# Fitting a minibinder to a UPF0102 protein

How does a small helical protein hold a surface that mixes greasy side chains, charges and exposed backbone? Nonpolar groups need a close fit, while polar groups need partners to replace the water they lose. That is the problem posed by our target, UPF0102 protein BURKHO8Y_240212 from Burkholderiales. Every structure here, and every verdict on whether binding rises, falls or holds, comes from computation rather than measurement.

The target sequence: MSKSLGDAFEAHALHYLERQRMRLVARNVRCRGGEIDLVMMDERGALVFVEVRARKGRGFADAATSIGVTKRERLVRAAQHYLATWRGALPACRFDVIAFDAGRIRWLPDAFRADES

The starting binder: GDDDDDDEIRRILERIYRRLKELLRSDDRESRERIRREIKEDFEELERRVREEGIDSDLDLRVLVRMFRKYVNGNGFSRSRIRFILTVMAVRLR

Here is the predicted structure of the unmutated complex.
Amino acid sequence: MSKSLGDAFEAHALHYLERQRMRLVARNVRCRGGEIDLVMMDERGALVFVEVRARKGRGFADAATSIGVTKRERLVRAAQHYLATWRGALPACRFDVIAFDAGRIRWLPDAFRADES
Amino acid sequence: GDDDDDDEIRRILERIYRRLKELLRSDDRESRERIRREIKEDFEELERRVREEGIDSDLDLRVLVRMFRKYVNGNGFSRSRIRFILTVMAVRLR
Repeated sequence: MSKSLGDAFEAHALHYLERQRMRLVARNVRCRGGEIDLVMMDERGALVFVEVRARKGRGFADAATSIGVTKRERLVRAAQHYLATWRGALPACRFDVIAFDAGRIRWLPDAFRADES
Repeated sequence: GDDDDDDEIRRILERIYRRLKELLRSDDRESRERIRREIKEDFEELERRVREEGIDSDLDLRVLVRMFRKYVNGNGFSRSRIRFILTVMAVRLR
């Protein structure tokens, strides 16, 4: 995806999440081995690390399931590094995905849960 | 050597991971308090080992230890916080 097209999708995702009463904390955070598209704060004070994806075709459910292990690992690593600089008590944190597919936006909250045993 | 220390750090991390999963499933107050104490003890050993290796060794590990300290020093073992740190640790332990 070209840089300018990716920037447009990120801007759209940001506006969408702001309409969901979230606020922007940081954007395009880079760290060793990873990056975070958007860092948002939700109404309850949770810190939300957002991956923005655009896909060809149809299948909104596939956006979260099609994220490769390496891409997930890079996002989680970047969030870890970001949190190392966080001042004060650590808020609740989660990973969300915003997927653009066939002109439709889909918000997948808490897309990376590791609560299986 | 350094390889021996890396092996022990990994074993400590694996133990913390298991104990966090156990804590997530525990409903009993006495069991939860015991598991929290065990996690704290493991974290203190982890922190000591990372400090002794210094900043030059592993940036990702130093970051993880800093994150853990925020949880250990507070009442930060809510279910959502446990789930998040399990997600982070799963990546590290692969």

We compare each mutant with the parent sequence, meaning the best design so far.

## 1. F84->V + R94->Y

This pair is predicted to weaken binding greatly, and no reliable complex emerges. In the parent sequence, F84 on binder helix 4 nestles among target F49, L83, C93 and F95, while binder loop residue R94 has no lasting partner. Valine is probably too small for that nonpolar patch, though the replacements are not tested separately.

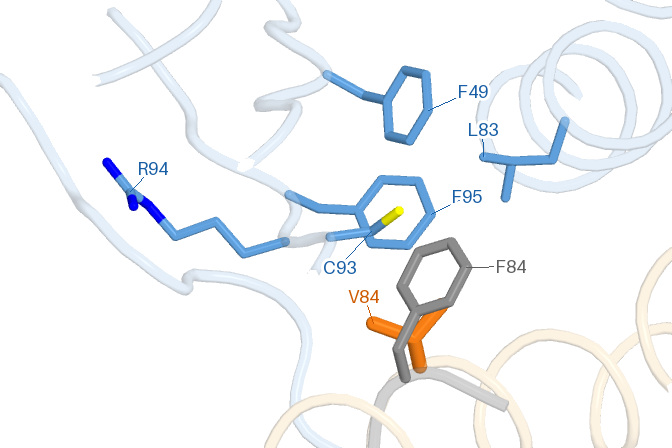
F84->V near target F49, L83, C93 and F95, with the old side chain gray, the new one orange and target residues blue. Here and below, any dashes link polar atoms that lie close in one sampled model; the text follows the consensus of the predictions, so the two can differ.

## 2. V63->T + R81->I

The model finds these replacements tolerated, with no real change, so the parent sequence stays. On binder helix 3, threonine keeps valine's contacts with target Q80 and H81 but loses A84. On helix 4, isoleucine trades arginine's hydrogen bond to the target L90 backbone for contact with A92. Gains and losses may cancel.

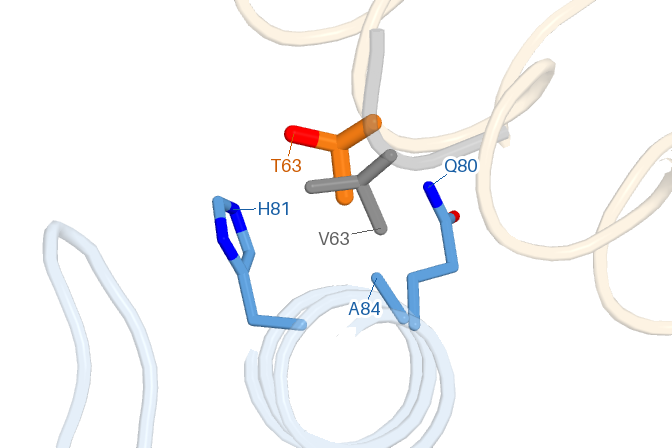
V63->T beside target Q80, H81 and A84.

## 3. K70->T

This mutant comes out ahead in the prediction and becomes the parent sequence. The helix 3 lysine bonded to the target W86 backbone and lay against L90, which threonine only grazes. Binder R66 now reaches L90 and bonds to the backbone of target L83 and G88, although binder D60 loses its salt bridge to target R77. The shorter side chain may make room for the arginine.

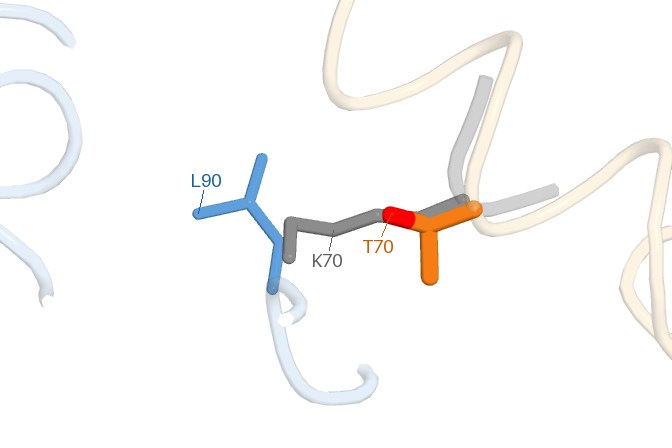
K70->T near target L90, with the old binder laid onto the new pose.

## 4. L64->D

Here the predicted damage is large. Either side chain at this helix 3 position merely brushes target Q80, but binder D60 loses its contact and backbone hydrogen bond with that glutamine. Direct contacts explain little; perhaps a charge in place of leucine disturbs the binder's own packing.

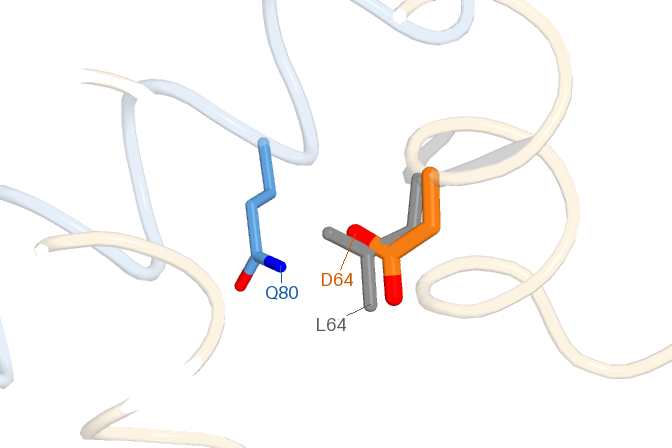
L64->D beside target Q80.

## 5. Y17->K

Lysine underperforms in silico. The tyrosine on binder helix 1 lightly touches target A114, whereas lysine finds no stable partner, and binder R81 slips off target A92. The ring may help position the helices.

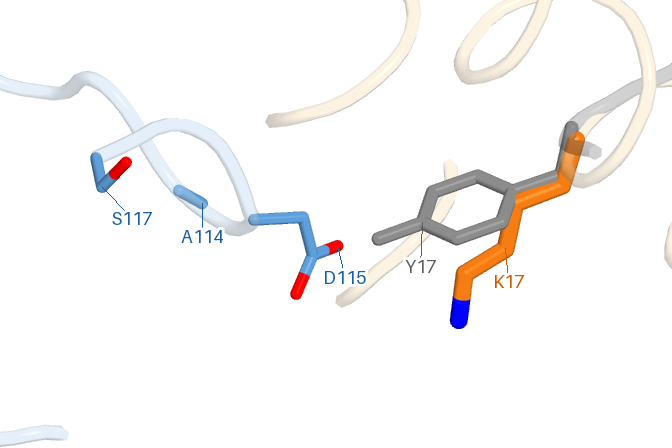
Y17->K near target A114, D115 and S117.

## 6. L86->F + V91->G

By the model, this mutant is far less likely to bind, and it cannot be placed reliably. Both positions lie on binder helix 4, where L86 meets target A114 and V91 meets target E73 and V76. Glycine removes a side chain and tends to loosen helices, while phenylalanine may crowd its neighbours. Either could be responsible.

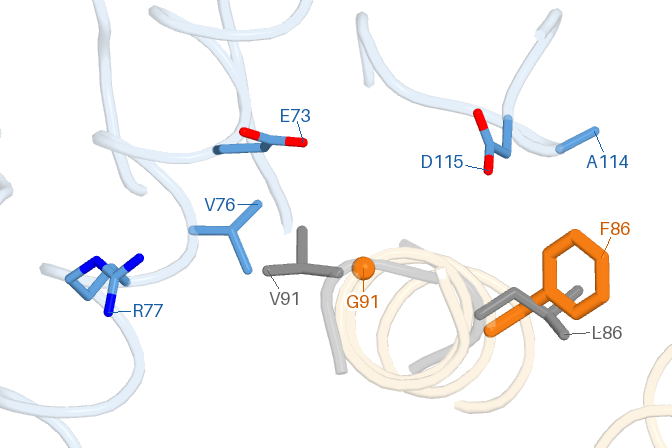
L86->F + V91->G near target E73, V76, R77, A114 and D115.

## 7. S80->R + F84->E

The prediction puts this helix 4 pair far behind, with no dependable binding arrangement. Binder S80 only skims target C93 and D110, but binder F84 covers the nonpolar patch around target F49 and F95. Burying glutamate there should be costly, although the bulky arginine may contribute.

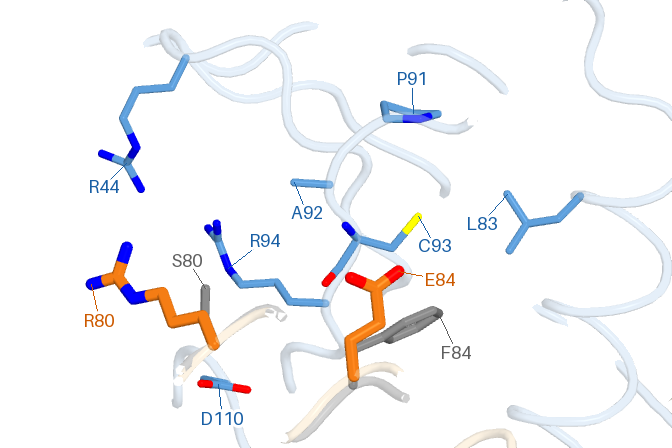
S80->R + F84->E laid onto the earlier pose, near target L83, C93, R94 and D110.

## 8. L86->N + V91->A

These replacements are predicted to weaken binding. Asparagine gives up leucine's contact with target A114, and alanine keeps target V76 but no longer reaches E73. Binder R94 also loses a salt bridge to E73. Together with mutant 6, this suggests that helix 4 suits medium-sized aliphatic groups at one or both positions.

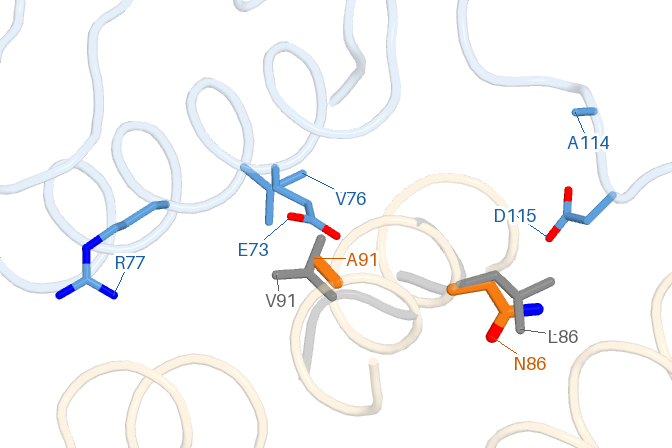
L86->N + V91->A near target E73, V76, R77, A114 and D115.

## 9. L59->S

Serine comes out behind in the prediction. Leucine on binder helix 3 rests against target H81 and A84, and serine holds neither. It is probably too short and polar to cover this face of the target helix.

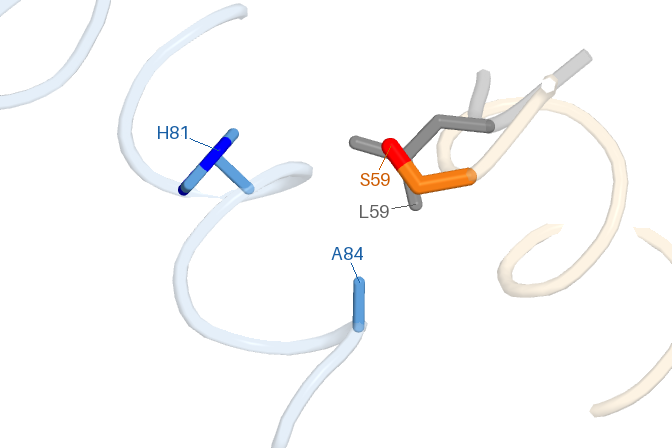
L59->S beside target H81 and A84.

## 10. Y71->H + N75->G

The pair is predicted to leave binding about the same, and we keep the parent sequence. Y71 on binder helix 3 only brushes target P91, A92 and C93, and histidine lets go. Binder loop position 75 makes no lasting contact either way. Apparently there is little to lose at this stage.

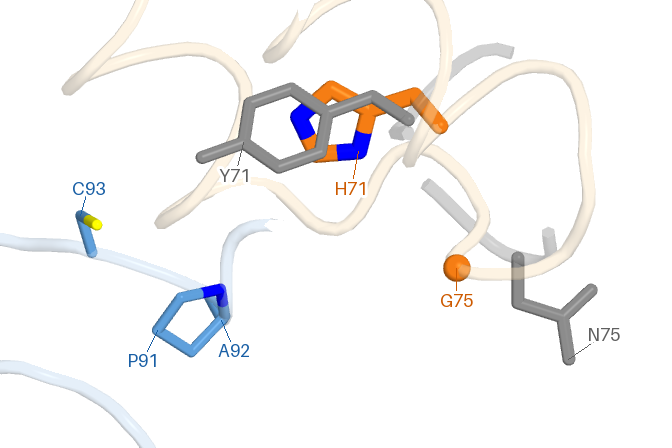
Y71->H + N75->G, with target P91, A92 and C93.

## 11. D60->Y + F84->I

This mutant underperforms badly in silico. On helix 3, tyrosine preserves aspartate's interactions with target Q80 and adds R77. Isoleucine keeps target C93 and R94 but loses F49, L83 and F95. Being nonpolar seems insufficient at binder position 84, where the ring's reach may matter, though every test of it includes a second replacement.

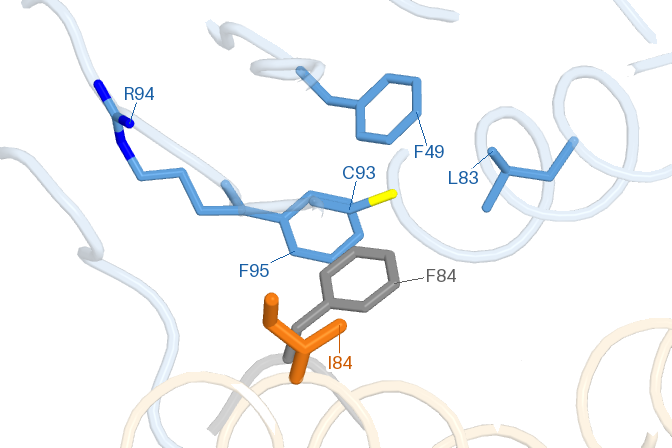
F84->I near target F49, L83, C93, R94 and F95.

## 12. I85->M + T87->N

The model favors this helix 4 pair as more likely to bind, making it the new parent sequence. Neither residue at binder position 85 steadily contacts the target. Asparagine keeps threonine's hydrogen bond to the target F112 backbone but gives up the packing with F95 and F112. Binder T70 gains a bond to the target L90 backbone and binder L86 meets target D115, while helix 3 loses contacts with target Q80 and H81. These mixed changes do not clearly explain the gain.

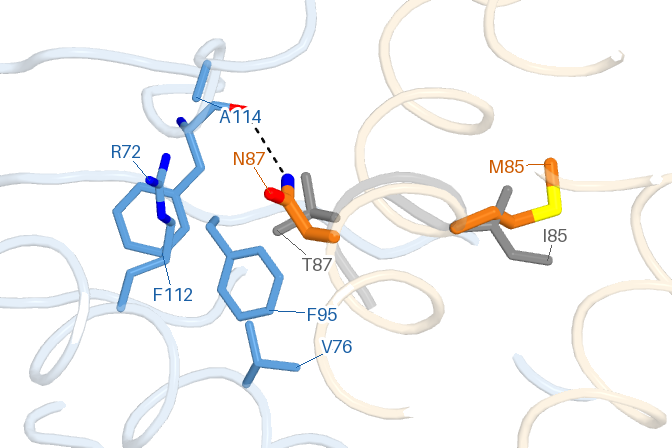
I85->M + T87->N, with target R72, V76, F95, F112 and A114.

## 13. R25->L + M67->K

This combination is predicted to be damaging. On helix 1, leucine loses arginine's faint contact with target D115 and S117. On helix 3, lysine exchanges methionine's contact with target L90 for a bond to the W86 backbone. The binder shifts, and its R66 loses bonds to target L83 and W86, so the lysine may be competing with that arginine.

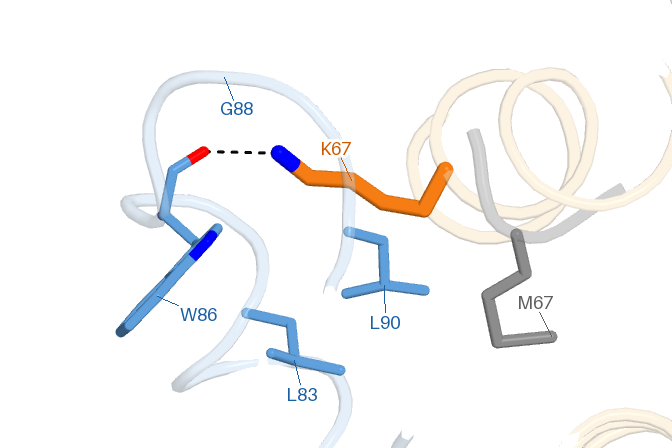
M67->K near target L83, W86, G88 and L90.

## 14. V63->L + L86->N

The mutant falls behind in the prediction. Leucine at binder position 63 keeps target L83 and trades A84 for Q80 and L90. Asparagine at 86 loses leucine's contact with target D115. That replacement also appears in mutant 8, which makes it a suspect, but it is never tested alone.

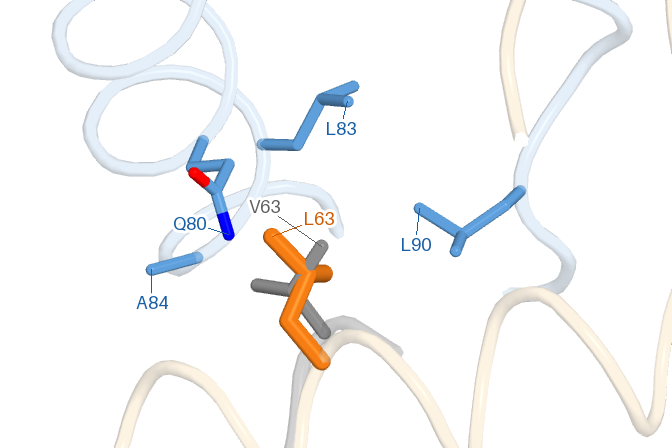
V63->L beside target Q80, L83, A84 and L90.

## 15. V63->I + R66->H

Predicted binding weakens sharply with this helix 3 pair. Isoleucine keeps target A84 but loses L83. Binder R66 bonds to the backbone of target L83, W86 and G88 and lies against L90; histidine retains only a slight touch of L90. It likely lacks the length and the spread of hydrogen-bond donors that let arginine hold this loop.

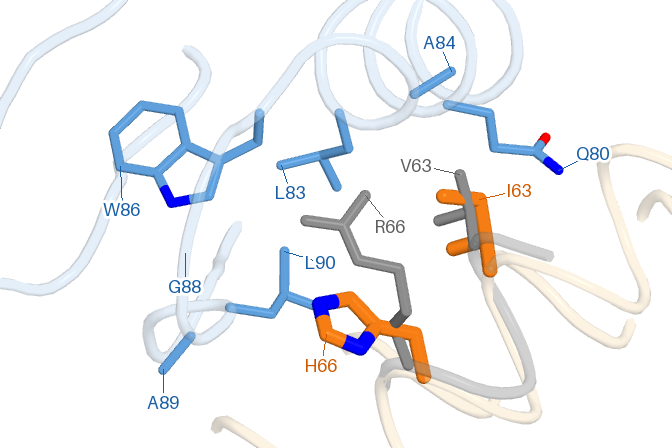
V63->I + R66->H near target L83, A84, W86, G88 and L90.

## 16. M67->Y + V88->M

This pair outperforms in silico and takes over as the parent sequence. Tyrosine keeps methionine's contact with target L90, extends to A92 and C93, and bonds to the C93 backbone. A ring tipped with a hydroxyl plausibly suits this nonpolar loop and strand edge. On helix 4, M88 keeps valine's contact with target Q80 but loses V76, while binder helix 1 gains contacts with target A114 and D115. We cannot divide the credit between the replacements.

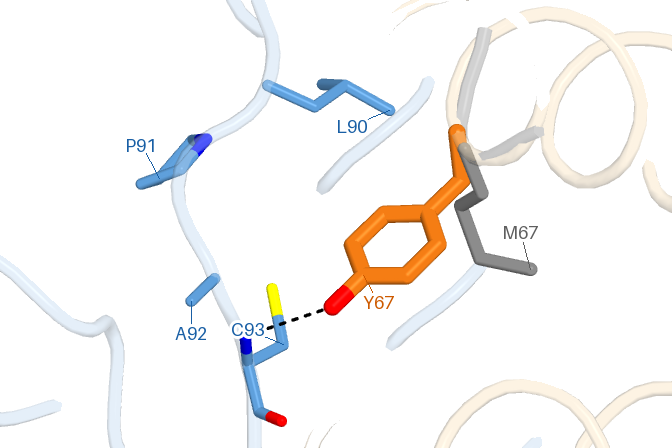
M67->Y near target L90, P91, A92 and C93.

## 17. M88->S

Serine is predicted to weaken binding, so methionine stays. Binder M88 lies along target Q80, whereas serine scarcely reaches Q80 or V76. The small polar group probably leaves a gap between the helices.

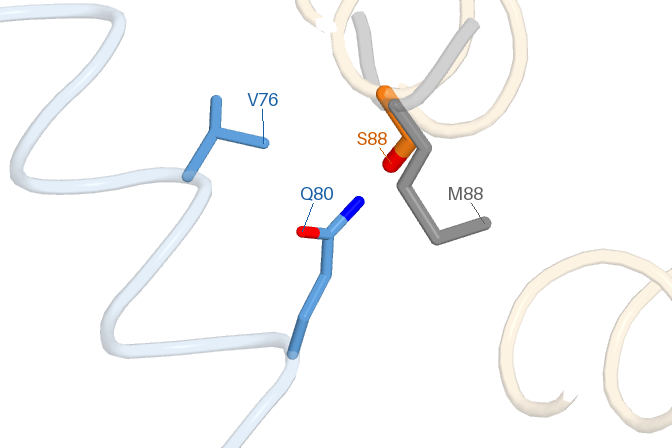
M88->S beside target V76 and Q80.

## What the target asks for

The best design is mutant 16, which carries M67->Y + K70->T + I85->M + T87->N + V88->M. It comes out far ahead of the start in the prediction, with a confidently modelled interface.

The final binder: GDDDDDDEIRRILERIYRRLKELLRSDDRESRERIRREIKEDFEELERRVREEGIDSDLDLRVLVRYFRTYVNGNGFSRSRIRFMLNMMAVRLR

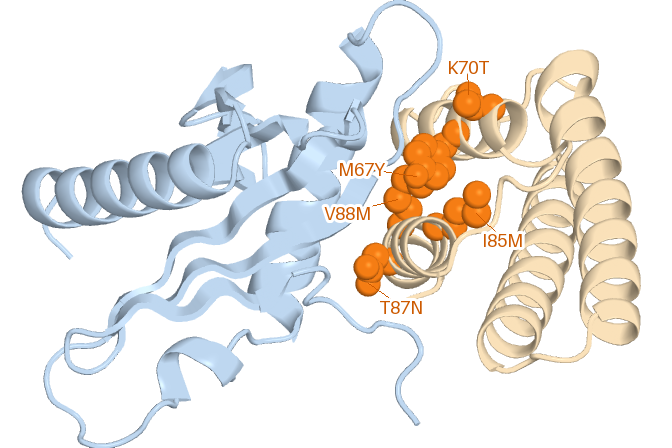
The final complex, with the target pale blue, the binder pale orange and side chains that differ from the start as orange spheres.

The predictions favor a nonpolar centre surrounded by hydrogen bonds to the target's backbone. On binder helix 4, they favor aromatic F84 against target F49, L83, C93 and F95, supported by nonpolar L86, M88 and V91, with N87 bonding to target F112 and A114. On helix 3, they favor L59 and V63 against the target helix, R66 holding the following loop, a short residue at 70, and Y67 reaching target C93. On helix 1, Y17 bonds to target A114.

They disfavor serine at binder positions 59 and 88, aspartate at 64 and lysine at 17. With less certainty, because these replacements come in pairs, they also argue against removing the ring at 84, shortening R66, putting lysine at 67, making 86 polar or shrinking V91.